User: The target is the Methylated-DNA-[protein]-cysteine S-methyltransferase DNA binding domain-containing protein from the Patescibacteria group.

Target sequence: MGKENFFQRVYEIVKKIPSGKVMTYGQIALRLRSGQAIKITPRIVGFALHANKDPKIPCHRVVNKVGAVAKNYAFGRGWKEQRMRLQAEGVKFKKEMQVDLEKFLWNPQS

Starting minibinder sequence: DKEELEEEFLIMFELYFALNKDNGMSDEEIFKSLRKSWKDFIDNEEDLELFDEVFDRFIEELKQ

Modelled complex:
Amino acid sequence: MGKENFFQRVYEIVKKIPSGKVMTYGQIALRLRSGQAIKITPRIVGFALHANKDPKIPCHRVVNKVGAVAKNYAFGRGWKEQRMRLQAEGVKFKKEMQVDLEKFLWNPQS
Amino acid sequence: DKEELEEEFLIMFELYFALNKDNGMSDEEIFKSLRKSWKDFIDNEEDLELFDEVFDRFIEELKQ
């Protein structure tokens, strides 16, 4: 059959992030690079998450390399919506927009 | 780096276009959807200008 498409591959990784944990765009990009001729970057991953239409995909659990939530998260609500969803799951913030990555970064086993 | 960012945009366009063609979207529907999605995604005016330039070139090349 066909190969899993890029967007589906991103969403499958994100679906595995437990409630109360986060991953970074860079972690996802690295997992997608195996054997690929094209360079998958954090920005390309961010675009794929922004294009997601399935509310079951927990895109709010993805943050940048310093733990910052997305300024333009979800439509017009922005970073406060992402922060609120993470806080509801027990995720703590070190700064207004930055998750405490030392405690909440998920490091999945391969 | 402007050249690296252009390369990233082209990769995104190729991936997005291919996915939605496979899902049965018309070229026009894909172009409209991509431009809308990217505008919401980018929060930097210079990057938006570069996006528009690269996107317009991508569209023109597809028509040929």

Model: Every structure described here, like every gain, loss or neutral effect, is a computational estimate rather than a measurement.

User: The first trial changes the binder's leucine 19 to alanine. What happens to binding?

Model: Predicted binding increases. Leu19, in the binder's first helix, rests against target Phe7. Ala19 keeps that contact and also meets target Asn5, so a smaller side chain may let the surfaces fit more closely. This variant becomes the incumbent, the design that replacements are added to and judged against.

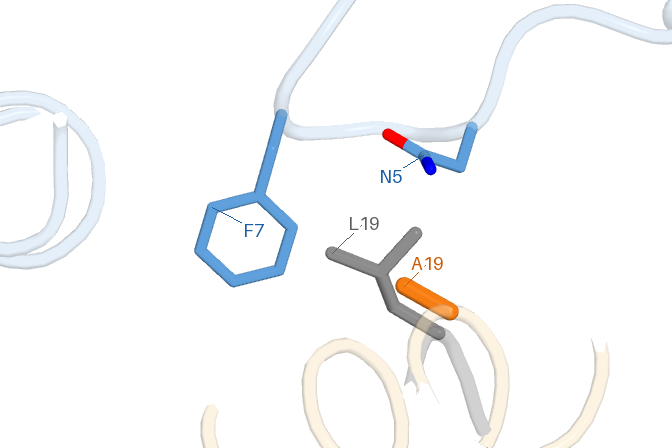
Leucine 19 to alanine, with the old side chain gray, the new one orange, and target Asn5 and Phe7 blue. The close-ups each come from a single predicted structure, whose polar contacts are dashed; the text follows the consensus of the predictions, so the two can differ.

User: Does the phenylalanine 9 to tryptophan variant hold the target more tightly?

Model: Seemingly not; its modelled grip stays similar. Phe9, in the binder's first helix, has no lasting contact with the target, and Trp9 only grazes target Arg43. Binder Ile11 also loses target Ile38. The incumbent stays.

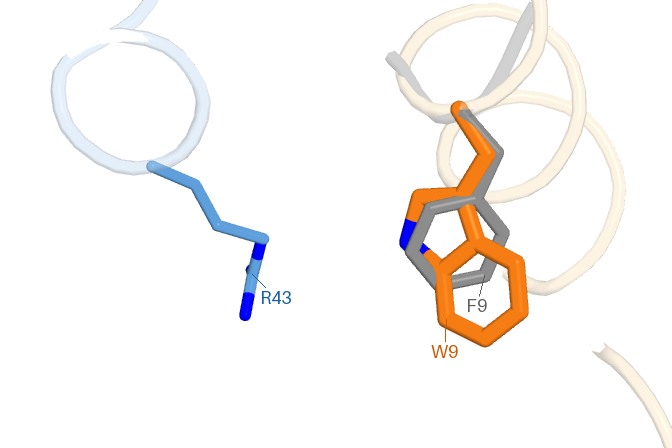
Phenylalanine 9 to tryptophan, beside target Arg43.

User: Do methionine 12 to serine and glutamate 49 to lysine together improve or spoil binding?

Model: They are predicted to improve it. In the binder's first helix, Met12 lies against target Ile44 and Phe47, while Ser12 keeps only Phe47. Binder Phe41 loses target Arg43, and position 49, in the third helix, has no stable target contact either way. These contacts don't explain the gain, and neither replacement can be credited alone. Both enter the incumbent.

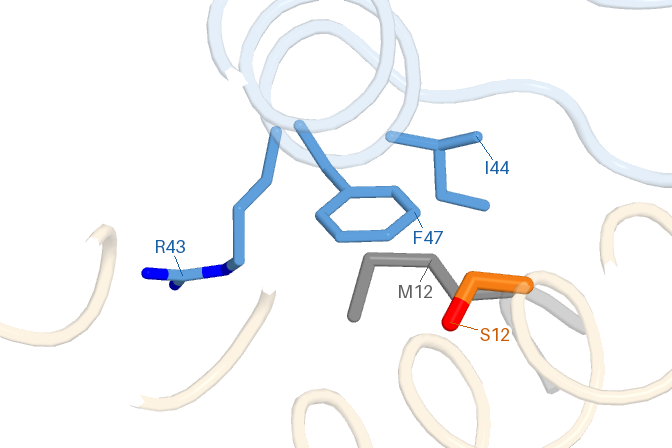
Methionine 12 to serine, with target Arg43, Ile44 and Phe47.

User: Does alanine 19 to tyrosine, with tryptophan 38 to glutamine, cost us any binding?

Model: Yes, the computed loss is large. Binder Tyr19 keeps target Phe7 and trades Asn5 for Tyr11 and Ala51. In the second helix, Gln38 gives up Trp38's contact with target Phe47. The binder shifts, and despite new contacts elsewhere, its Glu8 loses a hydrogen bond to target Thr41 and packing against Arg43 and Ile44. Crowding at 19 or lost aromatic packing at 38 could be responsible.

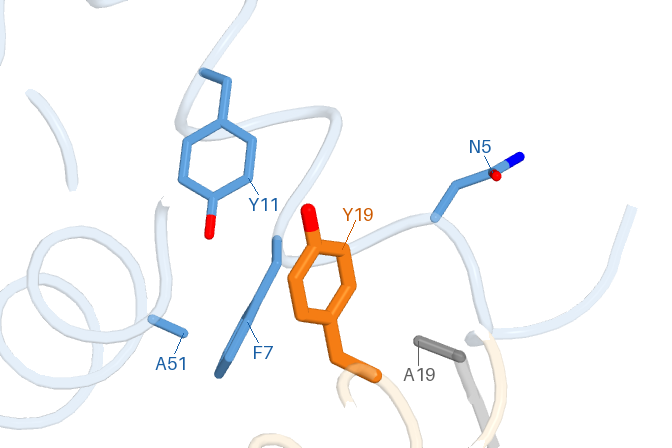
Alanine 19 to tyrosine, with target Asn5, Phe7, Tyr11 and Ala51.

User: What happens with glutamate 4 to phenylalanine plus serine 37 to threonine?

Model: Predicted binding stays put. Near the binder's N-terminus, Glu4 brushes target Lys39, and Phe4 merely brushes Lys39 and Thr41. In the second helix, Ser37 meets target Phe47, and Thr37 adds His50 and Ala51. The extra contacts bring no clear benefit, so neither replacement is kept.

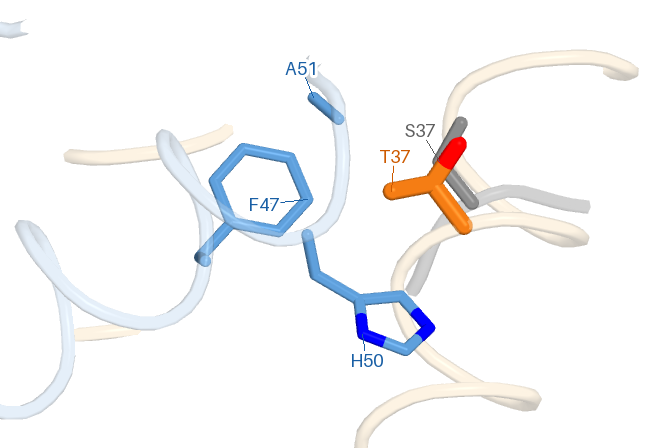
Serine 37 to threonine, with target Phe47, His50 and Ala51.

User: Does the serine 37 to phenylalanine variant hold on more tightly?

Model: Seemingly not; its modelled grip loosens sharply. Binder Ser37 sits against target Phe47, whereas Phe37 reaches Ala51 and Lys53 instead. The ring may be too bulky for the space that serine or threonine occupies.

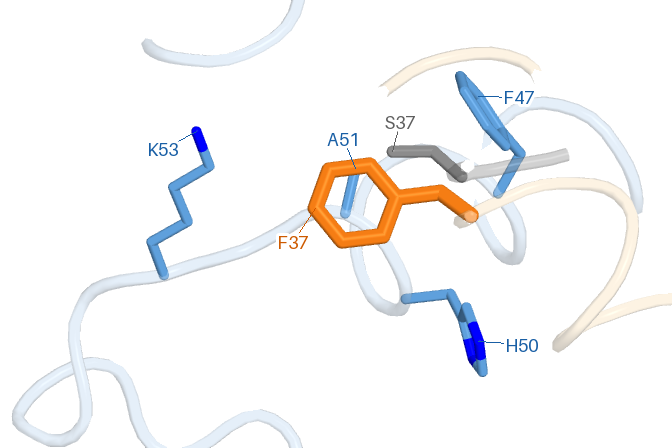
Serine 37 to phenylalanine, with target Phe47, His50, Ala51 and Lys53.

User: Does lysine 21 to proline, with aspartate 22 to asparagine, tend to improve or spoil binding?

Model: It is expected to spoil it badly. Neither binder position has a steady target contact before or after, but proline lacks the backbone hydrogen a helix uses and may distort the end of the first helix. The binder repositions: among other changes, its Tyr16 trades target Phe47 for Ala51, and its Ala19 leaves target Phe7. The two replacements' effects can't be separated.

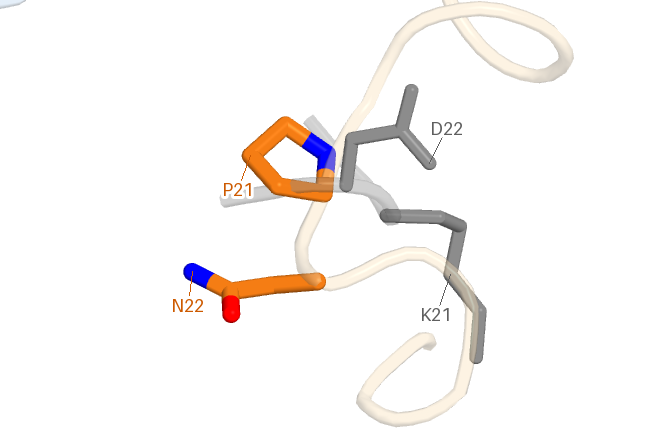
Lysine 21 to proline and aspartate 22 to asparagine, with the old binder laid onto the new pose.

User: Is there a cost to aspartate 40 to arginine with isoleucine 42 to threonine?

Model: Yes, a heavy predicted one. Binder Asp40, in the second helix, lightly touches target His50 and Asn72, and Ile42, in the following loop, skims Asn72. The variant can't be placed reliably on the target, so its contacts offer no explanation.

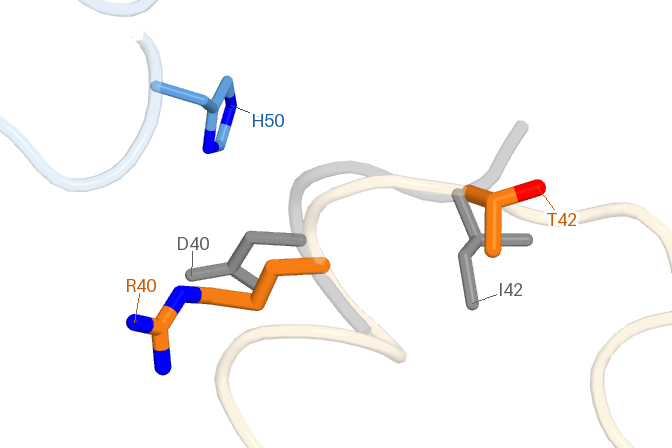
Aspartate 40 to arginine and isoleucine 42 to threonine, near target His50.

User: Suppose we change alanine 19 to asparagine. What happens?

Model: Predicted binding decreases. Binder Asn19 keeps alanine's contacts with target Asn5 and Phe7 and even adds a hydrogen bond to Asn5. That bond may not repay the cost of stripping water from a larger, polar group beside an aromatic ring. Alanine stays.

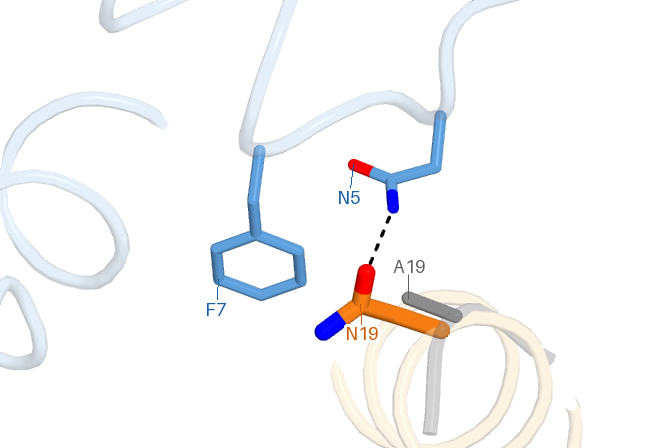
Alanine 19 to asparagine, with target Asn5 and Phe7.

User: Does isoleucine 42 to tyrosine give a tighter hold?

Model: Seemingly not; the computed hold is far weaker. The binder's loop residue goes from skimming target Asn72 to lying against Arg43, and binder Asp40 settles against target His50. These added contacts don't account for the loss, though the loop may accommodate a large ring poorly.

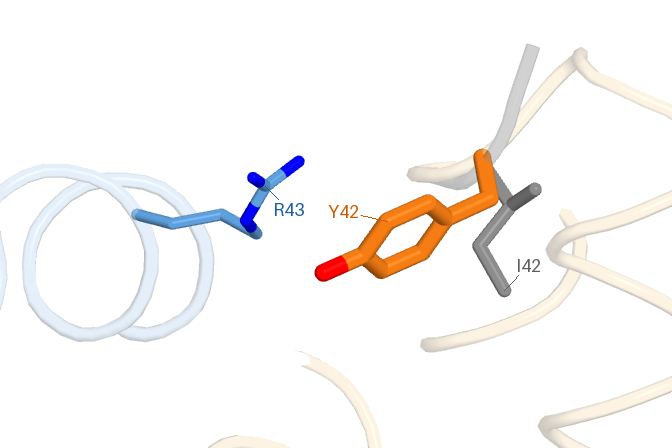
Isoleucine 42 to tyrosine, beside target Arg43.

User: Do leucine 5 to lysine and tyrosine 16 to phenylalanine help or harm binding?

Model: Together they are predicted to harm it greatly. In the binder's first helix, Leu5 rests on target Arg43 and Tyr16 spans target Phe7 and Phe47. The variant has no dependable placement. Lysine might repel the arginine, or the tyrosine hydroxyl might matter, but this pair can't tell us which.

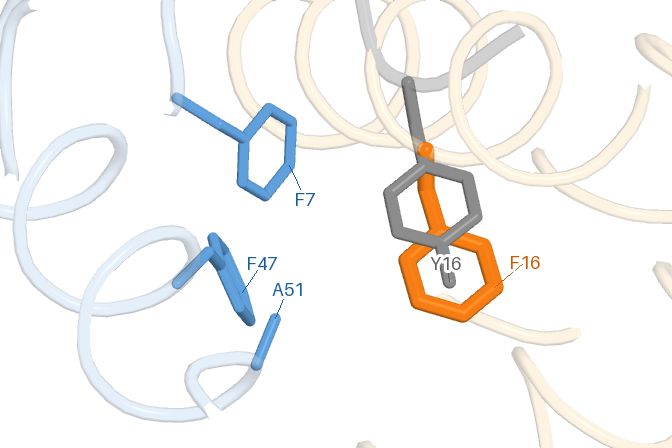
Tyrosine 16 to phenylalanine, with target Phe7, Phe47 and Ala51.

User: Does tyrosine 16 to tryptophan cost us anything?

Model: No, it gains predicted binding. Binder Trp16 retains tyrosine's contacts with target Phe7 and Phe47 and extends to Ala51. The broader ring plausibly covers this hydrophobic patch more fully, even though binder Leu34 loses touch with Phe47. Trp16 joins the incumbent.

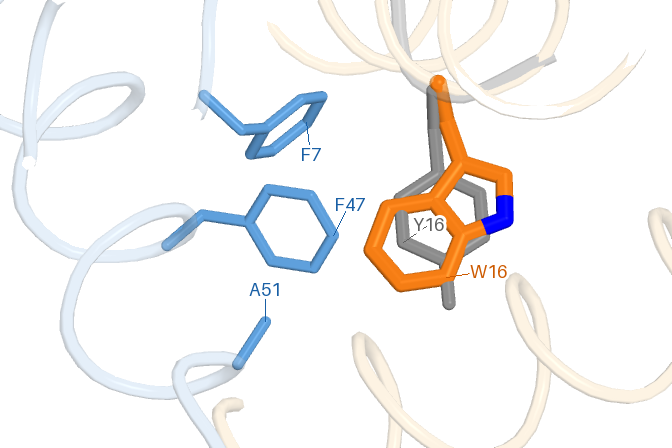
Tyrosine 16 to tryptophan, with target Phe7, Phe47 and Ala51.

User: What does serine 12 to arginine do to binding?

Model: Computed binding falls steeply. Binder Ser12 lies against target Phe47, and with Arg12 no trustworthy bound arrangement emerges. A long, positive side chain probably fits poorly next to that ring and the similarly charged target Arg43.

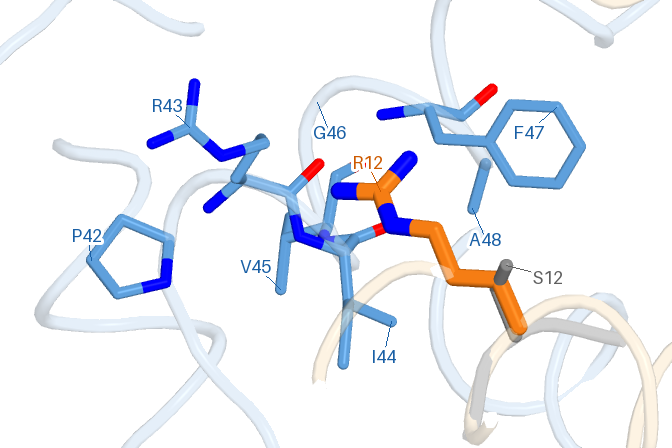
Serine 12 to arginine, laid onto the earlier design's pose, with target residues Pro42 through Ala48.

User: With Trp16 in the binder, does serine 37 to phenylalanine tighten the grip?

Model: Seemingly not; the predicted grip loosens. This time binder Phe37 keeps serine's contact with target Phe47 while adding Ala51 and Lys53, and binder Asp40 gains target His50. Touching more residues apparently doesn't make up for the bulk.

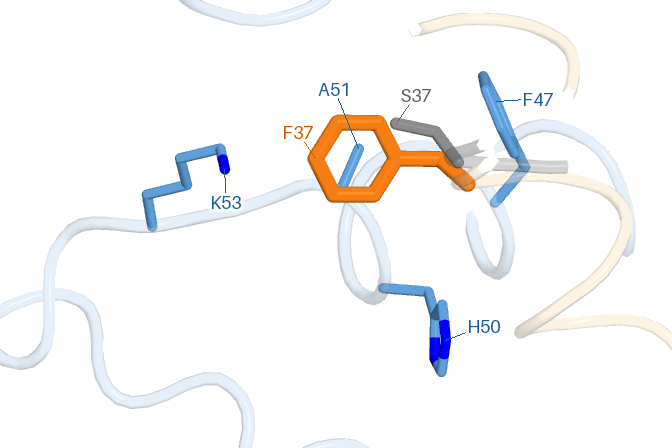
Serine 37 to phenylalanine, beside target Phe47, His50, Ala51 and Lys53.

User: Does pairing serine 37 to phenylalanine with lysine 39 to serine improve or spoil binding?

Model: It spoils modelled binding severely. Binder Phe37 again adds target Ala51 and Lys53 to Phe47, and binder Leu34 regains Phe47. Second-helix position 39 has no persistent target contact as either residue. The drop exceeds that for Phe37 alone, suggesting that Ser39 adds a penalty here, perhaps because serine favors helices less than lysine does.

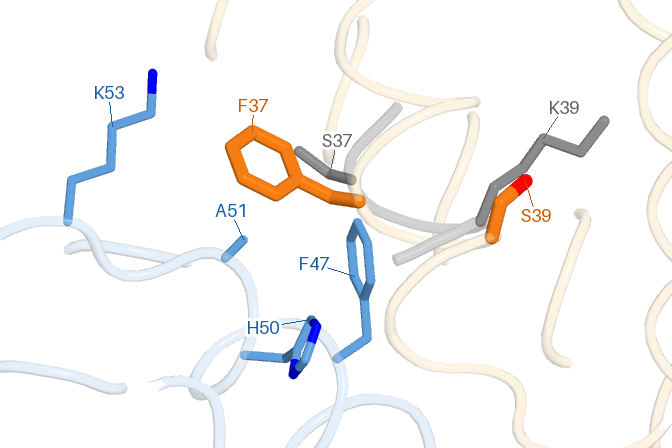
Serine 37 to phenylalanine and lysine 39 to serine, with target Phe47, His50, Ala51 and Lys53.

User: Do we lose anything with isoleucine 11 to valine?

Model: No; predicted binding holds. Ile11, in the binder's first helix, contacts target Lys39 and Ile44, while the shorter valine reaches only Ile44. The Lys39 contact looks dispensable, but without a gain the incumbent keeps isoleucine.

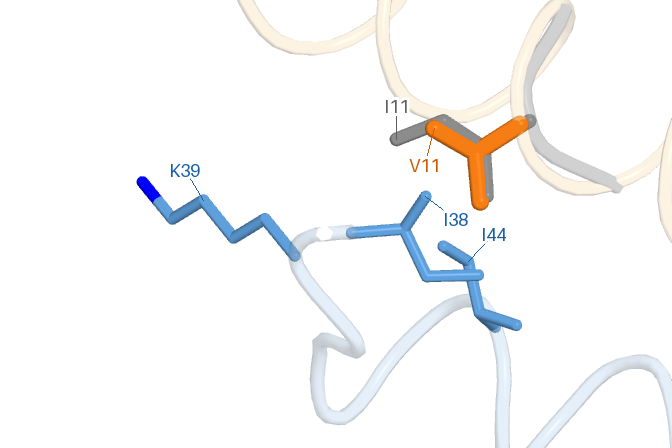
Isoleucine 11 to valine, with target Ile38, Lys39 and Ile44.

User: What happens if we introduce phenylalanine 58 to tyrosine?

Model: Binding is predicted to increase. This position in the binder's third helix makes no sustained target contact with either ring, so the interface doesn't explain the result. The added hydroxyl might act through the binder's own fold. Tyr58 is carried forward.

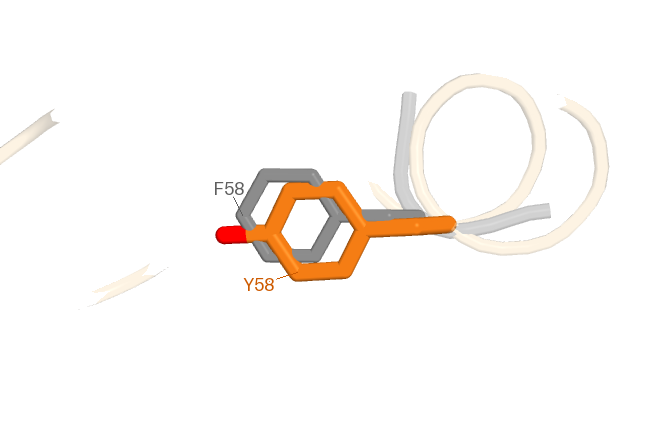
Phenylalanine 58 to tyrosine in the binder.

User: On this incumbent, does serine 37 to phenylalanine hold the target more tightly?

Model: Seemingly not; the computed hold weakens. Binder Phe37 meets target Phe47, Ala51 and Lys53 where serine meets just Phe47, and binder Ser12 loses its contact with Phe47. A setback on three backgrounds suggests that the ring itself suits this site poorly.

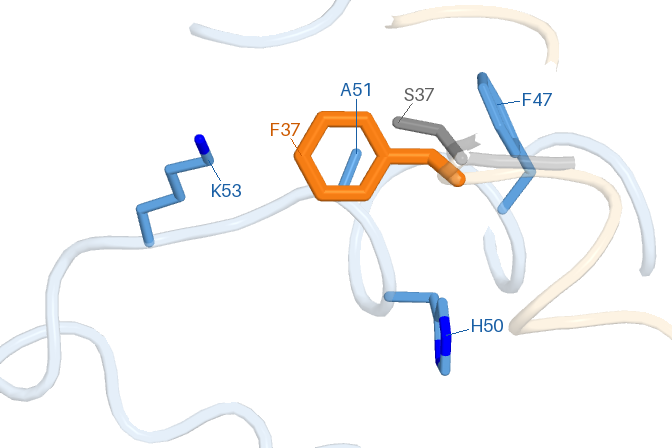
Serine 37 to phenylalanine, near target Phe47, His50, Ala51 and Lys53.

User: Do serine 37 to methionine and tryptophan 38 to leucine tend to improve or spoil binding?

Model: They are expected to spoil it. Binder Met37 adds target Ala51 to Phe47, while Leu38 keeps Phe47 but loses tryptophan's contact with target Arg43. Binder Asp40 gains a hydrogen bond to target His50 and binder Phe41 regains Arg43, but binder Trp16 loses Ala51. Methionine may compete with Trp16 for space, or leucine may cover too little surface. Neither is kept.

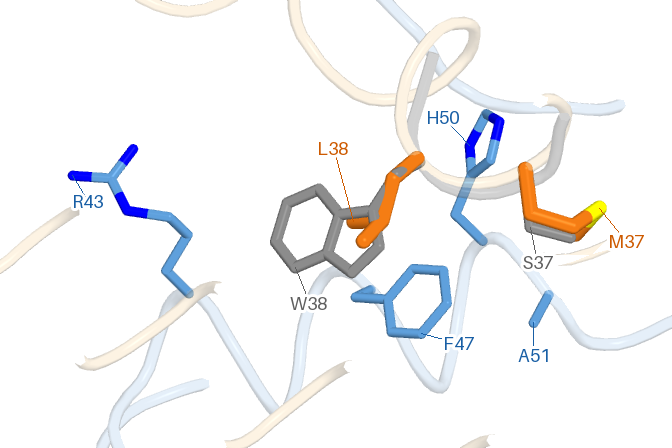
Serine 37 to methionine and tryptophan 38 to leucine, with target Arg43, Phe47, His50 and Ala51.

User: Which design is best overall, and what does this target want from a binder?

Model: The best combines leucine 19 to alanine, methionine 12 to serine, glutamate 49 to lysine, tyrosine 16 to tryptophan and phenylalanine 58 to tyrosine. It is predicted to bind far better than the start, with a confidently modelled interface.

Final sequence: DKEELEEEFLISFELWFAANKDNGMSDEEIFKSLRKSWKDFIDNEEDLKLFDEVFDRYIEELKQ

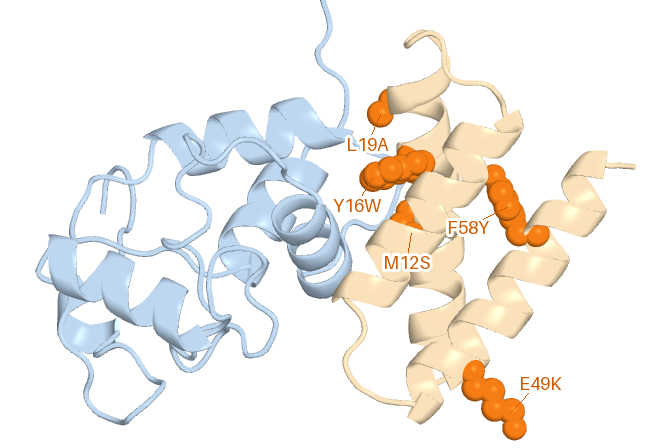
The final complex, with the target pale blue, the binder pale orange, and side chains that differ from the start as orange spheres.

The predictions favor surrounding target Phe47 with a mix of large aromatic and small side chains. The binder's Trp16, Trp38 and Phe41 supply the rings, with Ser12 and Ser37 beside them. Trp16 also covers target Phe7 and Ala51, while Phe41 meets target Gly46 and His50 and makes a backbone hydrogen bond to Asn72.

Along the binder's first helix, the favored design keeps an acidic Glu8, which forms a salt bridge with target Arg43 and a hydrogen bond to Thr41. Its aliphatic Leu5, Ile11 and Leu15 rest on target Arg43, Ile44 and Phe6 respectively, and valine serves about as well at 11. Of the residues tried at 19, small, nonpolar alanine fares best against target Asn5 and Phe7. Away from the interface, tyrosine is preferred to phenylalanine at 58.

The predictions disfavor phenylalanine at binder position 37, arginine at 12, asparagine at 19 and tyrosine at 42. Paired replacements suggest, less firmly, avoiding proline at 21 and keeping Trp38. Overall, they favor side chains sized to their sites over those that simply touch more of the target.